The target is single insulin-like growth factor-binding domain protein-2 from Centruroides.

Target sequence: MIQVTMMRILFFLVYSFLSLSQSKSIDEIVCSCENVSCPPSQSCSFGKTRDICNCCYICAKGPNEECGGIYNYAGTCANGLKCKPHESLKQLPGKCVDK

Starting nanobody, numbered sequentially along the chain: QVQLQESGGGLVQAGGSLRLSCAASGTIFSILIMGWYRQAPGKEREFVAAILSSRRTDYADSVKGRFTISRDNAKNTVYLQMNSLKPEDTAVYYCAVVEYDFAYHDYSLYWGQGTQVTVSS

Computed backbone of the complex, before any changes:
């Protein structure tokens, strides 16, 4: 009785973990740091931020530089700036402006 | 450099279906985002759909449930299945591709030349 109950609980737990693992593949394909070589330290006029996958440090965007876009592909504005979205096509990059 | 070739546009009756294709070729590093925009005469270009390399998708509200975006990463090709077409879907449809260079953390946005979709009443 107890042995059969514990086996059913273990089987259910293993099944649940397998189901969760199968659902991860979509997001992990986009952002994997596994084979990423970060470039050497570089001089950034407006400080540093993380890249879109949070793998490497990159230069933050300065005044009037392109930023944002769908999935933040154009990057992040420096401290003290905000990314003003593209006026009509919010999926395209905006511009860094004063806060 | 990336070149984009769209196909699959044309004339269709309201309620009909079309499938657009856009194939990317040339020197390609990593295609992060593929998508579709459209522009009707006298209107601004608007977003239709986008698909990330992970196949995560985003749609404009006006097309949700009717349009389906998909991609074949091996062929660097994006598709737009358009069902239940309405006259207001009449536009030139543009493929857009974001190439991302993970070595330099830089991106390039490429546009196709457009394909006409006309939905008659």

Nothing here has been tested at the bench, so every structure and every effect on binding is a computed prediction.

Trial 1 makes the change Y107F in the binder's CDR3. In the starting design, which serves as the baseline, Y107 hydrogen bonds to the target's E66 and rests against its Y73, A74 and P93. The variant underperforms in silico and has no reliable pose from which to read contacts. Phenylalanine keeps the ring and lacks only the hydroxyl, which suggests that the bond to E66 helps hold the loop in place.

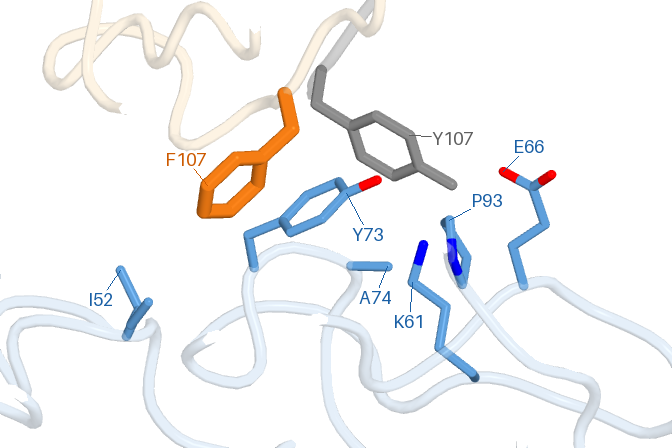
Y107F is shown near the target's E66, Y73, A74 and P93, with the old side chain in gray, the new one in orange and target residues in blue. Here and below, any dashes link polar atoms that lie close in one sampled model; only those that persist from model to model count as bonds in the text.

Trial 2 tries L52Y in CDR2, where the leucine lies against the target's Y71. Predicted binding is essentially unchanged, and the baseline stays. The tyrosine touches the target's I70 as well as Y71. Elsewhere, the binder's R56 forms a salt bridge with the target's E28, and the binder's H105 hydrogen bonds to the target's D51. There is evidently room for a ring here, but the contacts do not explain why these additions bring no gain.

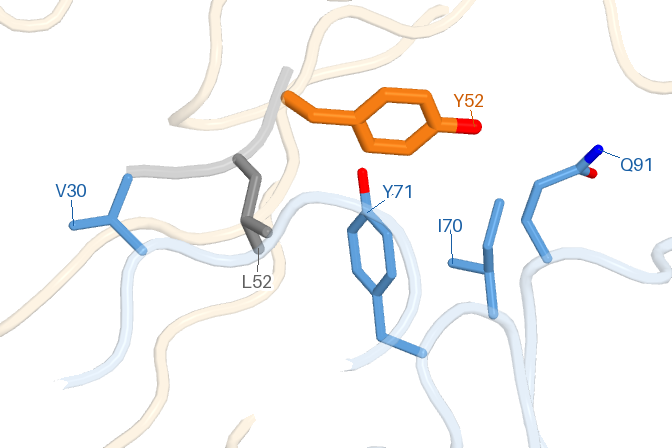
L52Y is shown with the target's V30, I70, Y71 and Q91.

Trial 3 puts Y107L into the binder, replacing the tyrosine that bonds to the target's E66 and covers Y73, A74 and P93. The modelled interaction gets much weaker, and the complex cannot be placed with confidence. Leucine is hydrophobic but has neither a hydroxyl nor a flat ring, so it probably gives up the fit against this patch along with the hydrogen bond.

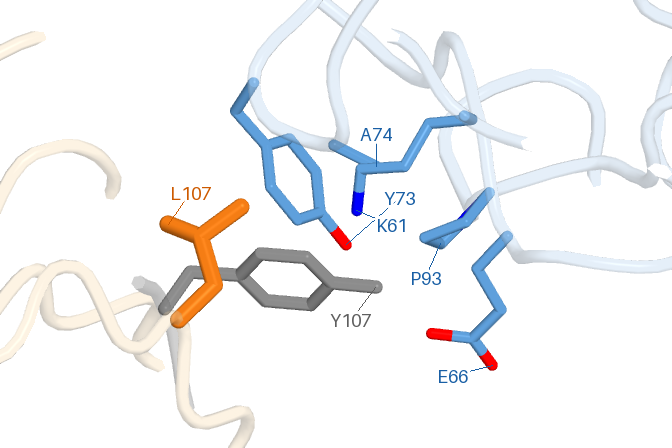
Y107L, laid onto the baseline's pose, is shown with the target's E66, Y73, A74 and P93.

Trial 4 combines L32V in CDR1 with Y107D. The binder's L32 only grazes the target's V30, I52 and Y73, while Y107 holds E66 and the patch beside it. The pair is predicted to weaken binding, and the pose is uncertain. Aspartate would bring a negative charge near the target's E66 and leave the nonpolar surface uncovered. That is a plausible cause, although the shorter side chain at binder position 32 may also contribute.

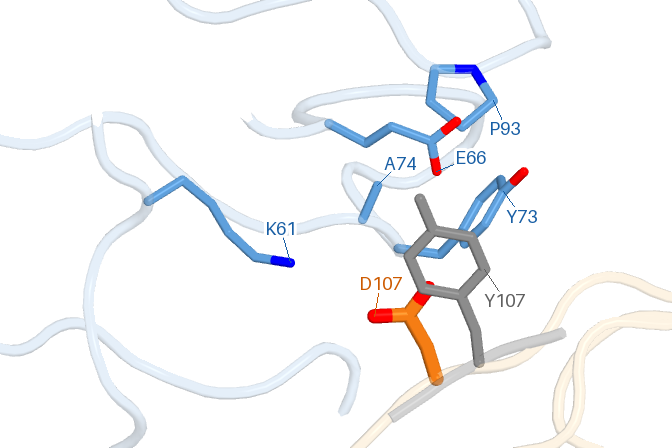
Y107D is shown with the target's K61, E66, Y73, A74 and P93.

In trial 5 the change is L109Y, at a CDR3 leucine that makes only slight contact with the target's Y73 and L92. This design underperforms the baseline in silico, with no dependable pose. So light a contact does little to explain the loss. One possibility is that a tyrosine is too bulky for the space and disturbs the nearby binder residue Y107.

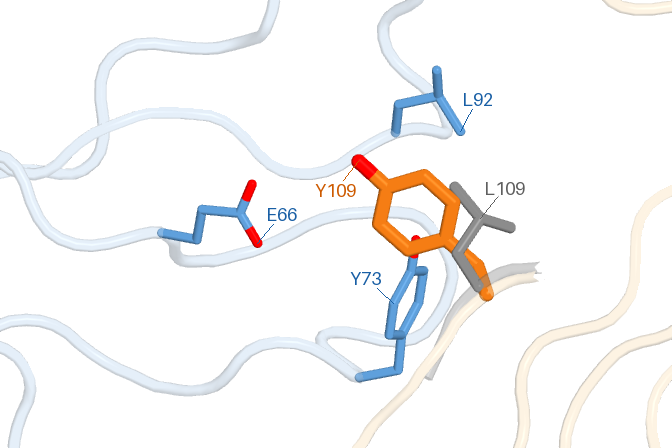
L109Y, overlaid on the baseline's pose, is shown with the target's E66, Y73 and L92.

Trial 6 changes two CDR3 tyrosines at once, with Y100V and Y107F. Y100 leans on the target's I52, and Y107 supplies the hydrogen bond to its E66. Predicted binding falls sharply, and no trustworthy arrangement of the chains emerges. The drop is larger than with Y107F alone, so Y100V appears to add a cost of its own, perhaps because valine is too short to reach I52.

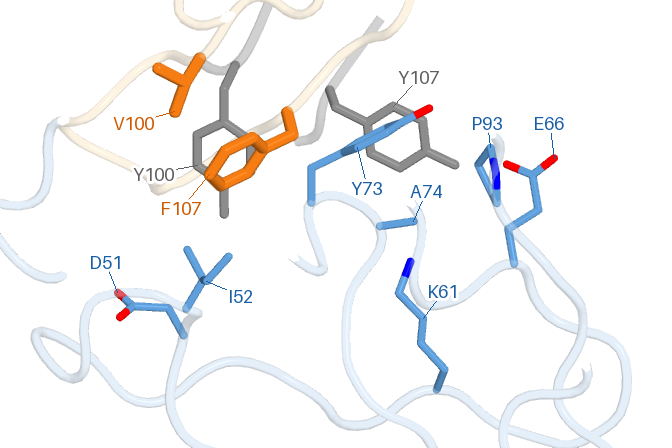
Y107F and Y100V are shown with the target's D51, I52, E66, Y73, A74 and P93.

Trial 7 pairs Y107L with L109F. The binder's Y107 sits on the target's E66, Y73, A74 and P93, and its L109 brushes Y73 and L92. The modelled interaction becomes far weaker, again without a settled pose. Y107L causes a large loss by itself, so little can be said about L109F, except that a ring at this position does not make up for the one removed.

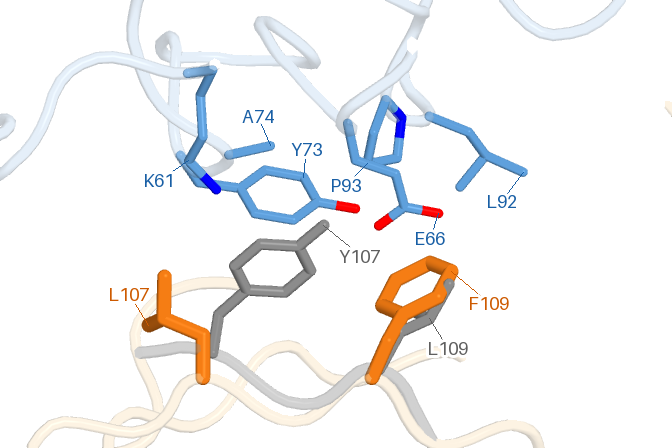
Y107L and L109F, laid onto the baseline's pose, are shown with the target's E66, Y73, L92 and P93.

Trial 8 introduces R56I in CDR2 together with Y107R. The binder's R56 is in marginal contact with the target's I26 and Y71, and Y107 bonds to E66 while lying against Y73, A74 and P93. The variant underperforms by a wide margin in silico, and its placement is unreliable. Arginine could in principle pair with E66, but a long, flexible, charged side chain is probably a poor substitute for a ring on this surface. The effect of R56I cannot be separated out.

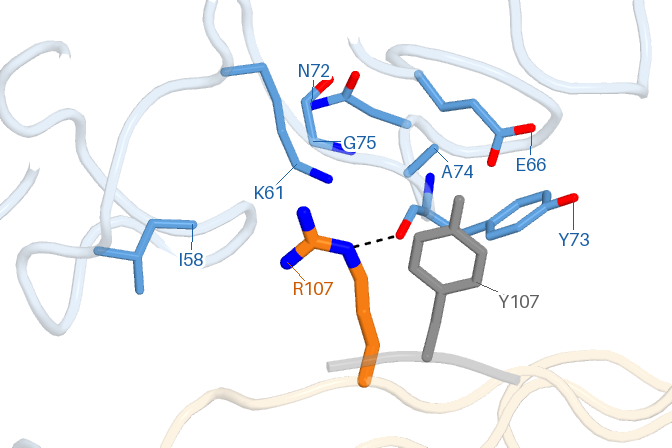
Y107R is shown with the target's K61, E66, N72, Y73 and A74.

Trial 9 tests Y107I alone, at the same binder tyrosine that meets the target's E66, Y73, A74 and P93. The change is predicted to weaken binding greatly and leaves no credible pose. Isoleucine behaves like leucine, and both cost more than phenylalanine. Taken together, these single changes suggest that the ring and the hydroxyl each contribute, and that hydrophobicity alone is not enough.

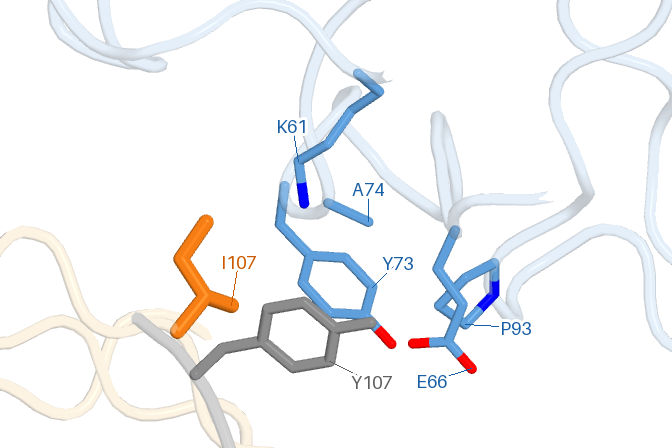
Y107I is shown with the target's K61, E66, Y73, A74 and P93.

Trial 10 makes two changes in CDR2, R56P and D58Q. The binder's R56 skims the target's I26 and Y71, and its D58 skims I70 and Y71. The modelled interaction gets stronger, and this design becomes the baseline. P56 makes a backbone hydrogen bond to the target's Y71, and Q58 settles against I70 and Y71. The neighboring binder residue R55 now also lies against Y71 and hydrogen bonds to the backbone of the target's I52, while the binder's H105 loses its contact with D51.

Proline may steady the loop in a shape that presents its backbone to Y71, and a neutral glutamine probably suits the nonpolar surface better than a charged aspartate. Because the changes arrive together, neither can take the credit alone.

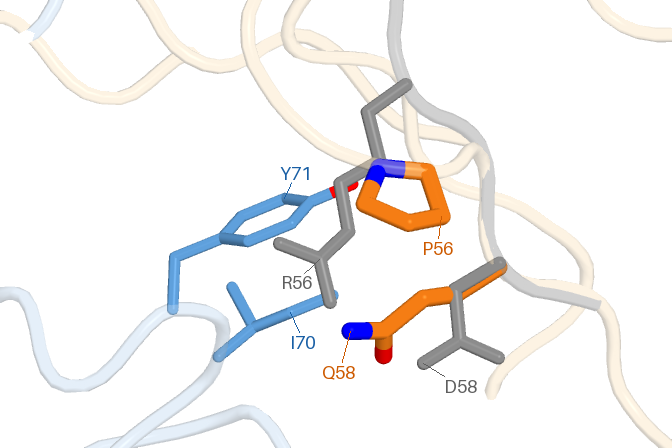
R56P and D58Q are shown with the target's I70 and Y71, with the old binder laid onto the new pose.

Trial 11 applies L52F to the new baseline, in which the binder's L52 touches the target's I29 and Y71. The variant outperforms in silico, and the change is carried forward. F52 keeps Y71 and trades I29 for the target's C31 and I52, while the adjacent binder residue S53 comes to rest on V30. The larger ring seems to fill the nonpolar space between these residues more completely. Tyrosine brought no gain here in trial 2, but it was tried before the changes at binder positions 56 and 58, so the difference could lie in either the hydroxyl or the surrounding loop.

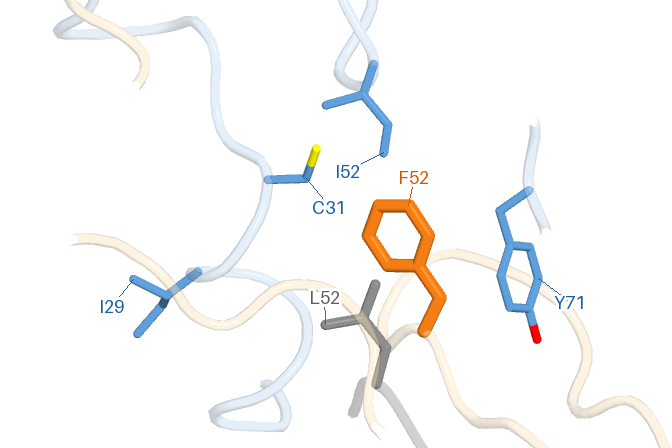
L52F is shown with the target's I29, C31, I52 and Y71.

Trial 12 makes the change S53F, at the CDR2 serine that contacts the target's V30. The variant performs on a par with the baseline in silico and is not kept. F53 spreads across the target's D27, E28, V30 and C31, and the binder's N73 reaches the target's S25. However, the binder's L32 loses V30 and its F52 loses C31. The new ring appears to take over surface that its neighbors already cover, which may be why the gains and losses cancel.

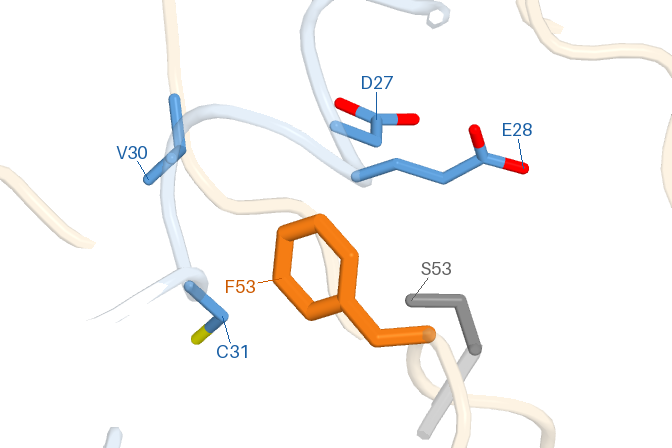
S53F is shown with the target's D27, E28, V30 and C31.

Trial 13 tries L109I, where the binder's leucine lightly touches the target's Y73 and L92. The modelled interaction holds about steady, so the baseline remains. Isoleucine makes the same faint contacts, and the binder's S53 slips off the target's V30. Set beside the loss with tyrosine, this suggests that position 109 accepts an aliphatic side chain of similar size more readily than a large ring.

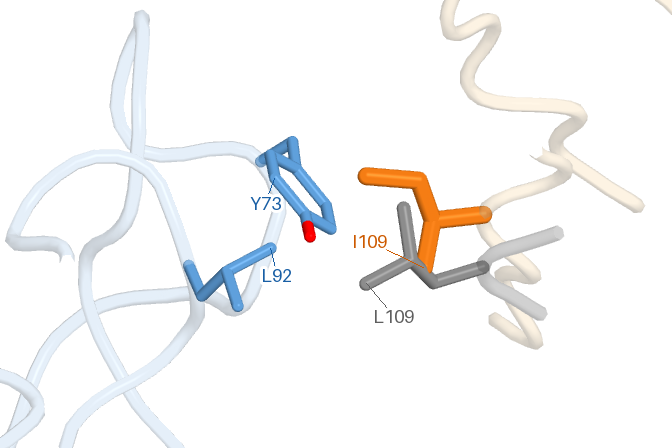
L109I is shown with the target's Y73 and L92.

Trial 14 combines Y107D with L109G. The binder's Y107 still bonds to the target's E66 and covers Y73, A74 and P93, with L109 at the margin near Y73 and L92. The pair is predicted to weaken binding severely, and the pose cannot be trusted. Both changes strip nonpolar bulk from the same region, aspartate may repel E66, and glycine may loosen the loop. The improved CDR2 apparently cannot compensate.

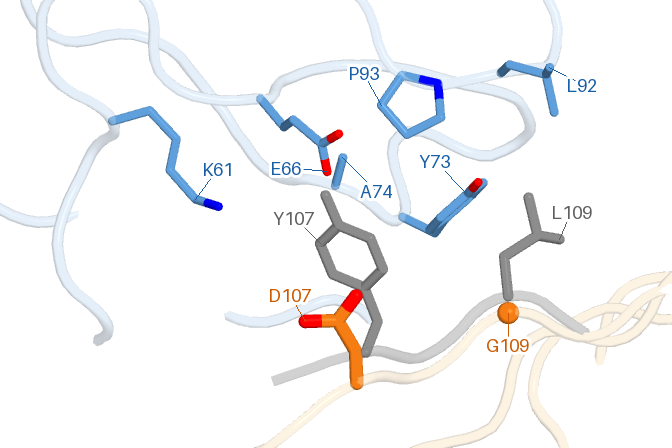
Y107D and L109G, overlaid on the baseline's pose, are shown with the target's E66, Y73, L92 and P93.

Trial 15 brings together S53R and Y107W. The binder's S53 rests on the target's V30, and Y107 makes its usual contacts with E66, Y73, A74 and P93. This variant underperforms in silico and is set aside. W107 touches the same target residues but makes no hydrogen bond to E66, and R53 forms a backbone hydrogen bond to the target's Y71.

The whole pose shifts. The binder's L32 moves from the target's V30 to Y71 and Y73, the binder's I33 loses both of those tyrosines, and the framework residue Y37 gains the target's L92. The missing bond to E66 fits the result with phenylalanine, although either large side chain could be responsible for the shift.

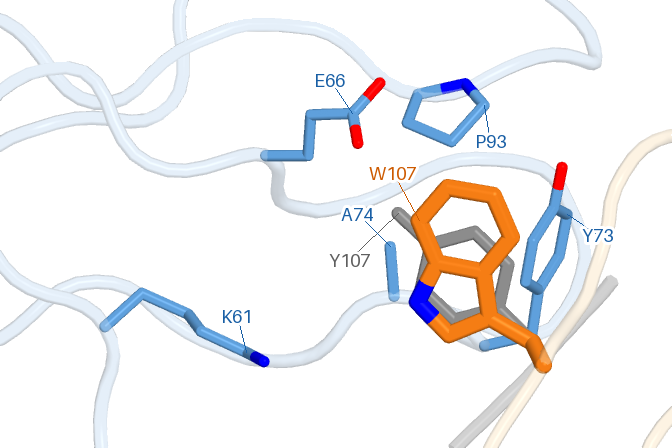
Y107W is shown with the target's K61, E66, Y73, A74 and P93.

Trial 16 makes S53T and S54N in CDR2. S53 touches the target's V30, whereas S54 has no lasting contact with the target. Predicted binding stays about level, and neither change is retained. T53 keeps V30, and N54 just reaches the target's C31. These modest polar substitutions seem to leave the interface much as it was.

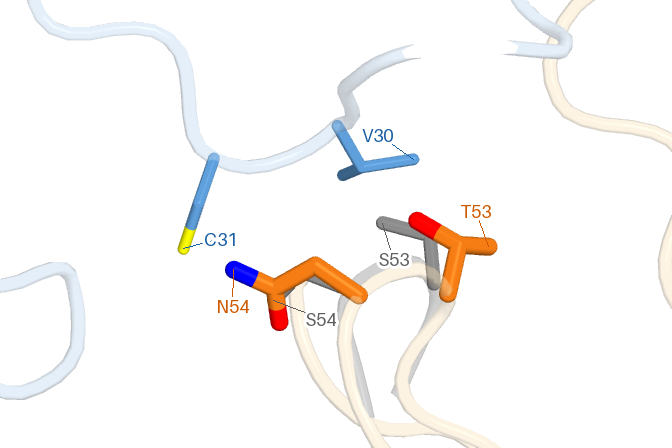
S53T and S54N are shown with the target's V30 and C31, with the old binder laid onto the new pose.

Trial 17 places a glycine in each of two loops, with S54G in CDR2 and H105G in CDR3. S54 has no stable partner on the target, while H105 presses against the target's P39 and I58. The pair is predicted to strengthen binding and becomes the baseline. G54 still makes no steady contact, and G105 only grazes P39 and I58.

The new contacts appear elsewhere in CDR3. The binder's Y100 and F102 both reach the target's D51, and the binder's A103 forms a hydrogen bond with the target's S37, backbone to backbone. Removing the histidine may give the loop the room or flexibility to settle closer to the target. That is an inference, since S54G could also help by easing the CDR2 turn and neither change is tested alone.

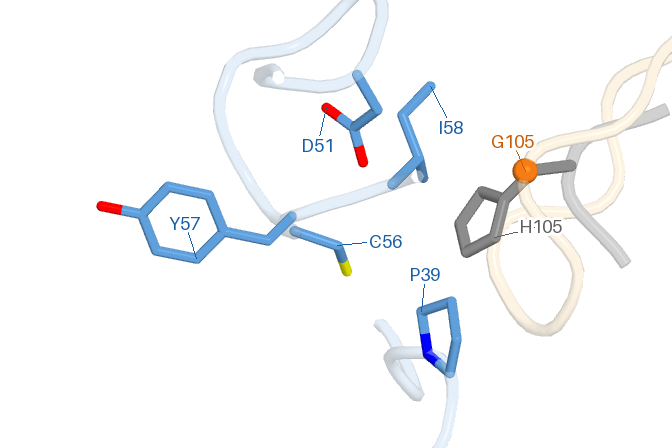
H105G is shown with the target's P39, D51, C56, Y57 and I58.

The design from trial 17 is the best overall. It carries L52F, S54G, R56P, D58Q and H105G, far outperforms the starting nanobody in silico, and has a confidently predicted interface.

Final sequence: QVQLQESGGGLVQAGGSLRLSCAASGTIFSILIMGWYRQAPGKEREFVAAIFSGRPTQYADSVKGRFTISRDNAKNTVYLQMNSLKPEDTAVYYCAVVEYDFAYGDYSLYWGQGTQVTVSS

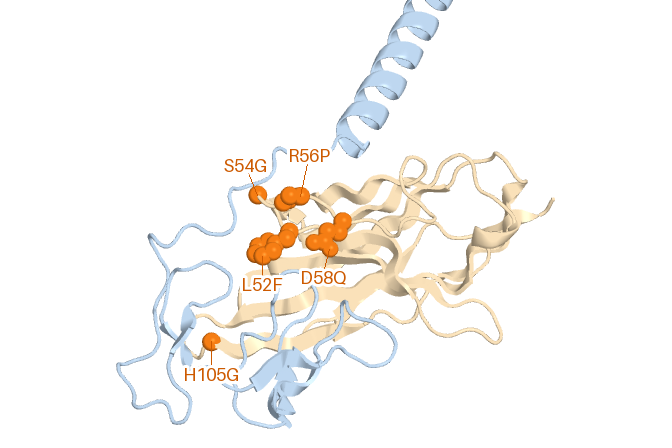
The whole final complex is shown with the target in pale blue, the binder in pale orange and the side chains that differ from the start as orange spheres.

The predictions favor keeping tyrosine at binder position 107, where the hydroxyl bonds to the target's E66 and the ring covers Y73, A74 and P93. Every design that replaces it underperforms in silico, whether the substitute is aromatic, aliphatic or charged. The binder's I33 and V98 add nonpolar contact with the target's Y73, and its framework residues Y37, R45 and F47 meet the surface formed by the target's I70, L89 and Q91.

Around the target's Y71, the predictions favor a close-fitting CDR2. That means phenylalanine at binder position 52, reaching the target's V30, C31 and I52, and proline at 56 together with neutral glutamine at 58. In this arrangement the binder's R55 bonds to the backbone of the target's I52. A small residue is enough at binder position 53, beside L32 on the target's V30, and extra bulk there brings no predicted gain.

In the rest of CDR3, the favored design keeps the aromatic Y100 and F102 against the target's V36, D51, I52 and C53. It has glycine at 105, paired with glycine at 54 in CDR2, and the backbone of the binder's A103 meets that of the target's S37. The predictions argue against shortening the binder's Y100 to valine or enlarging L109 to tyrosine, and most clearly against giving up Y107.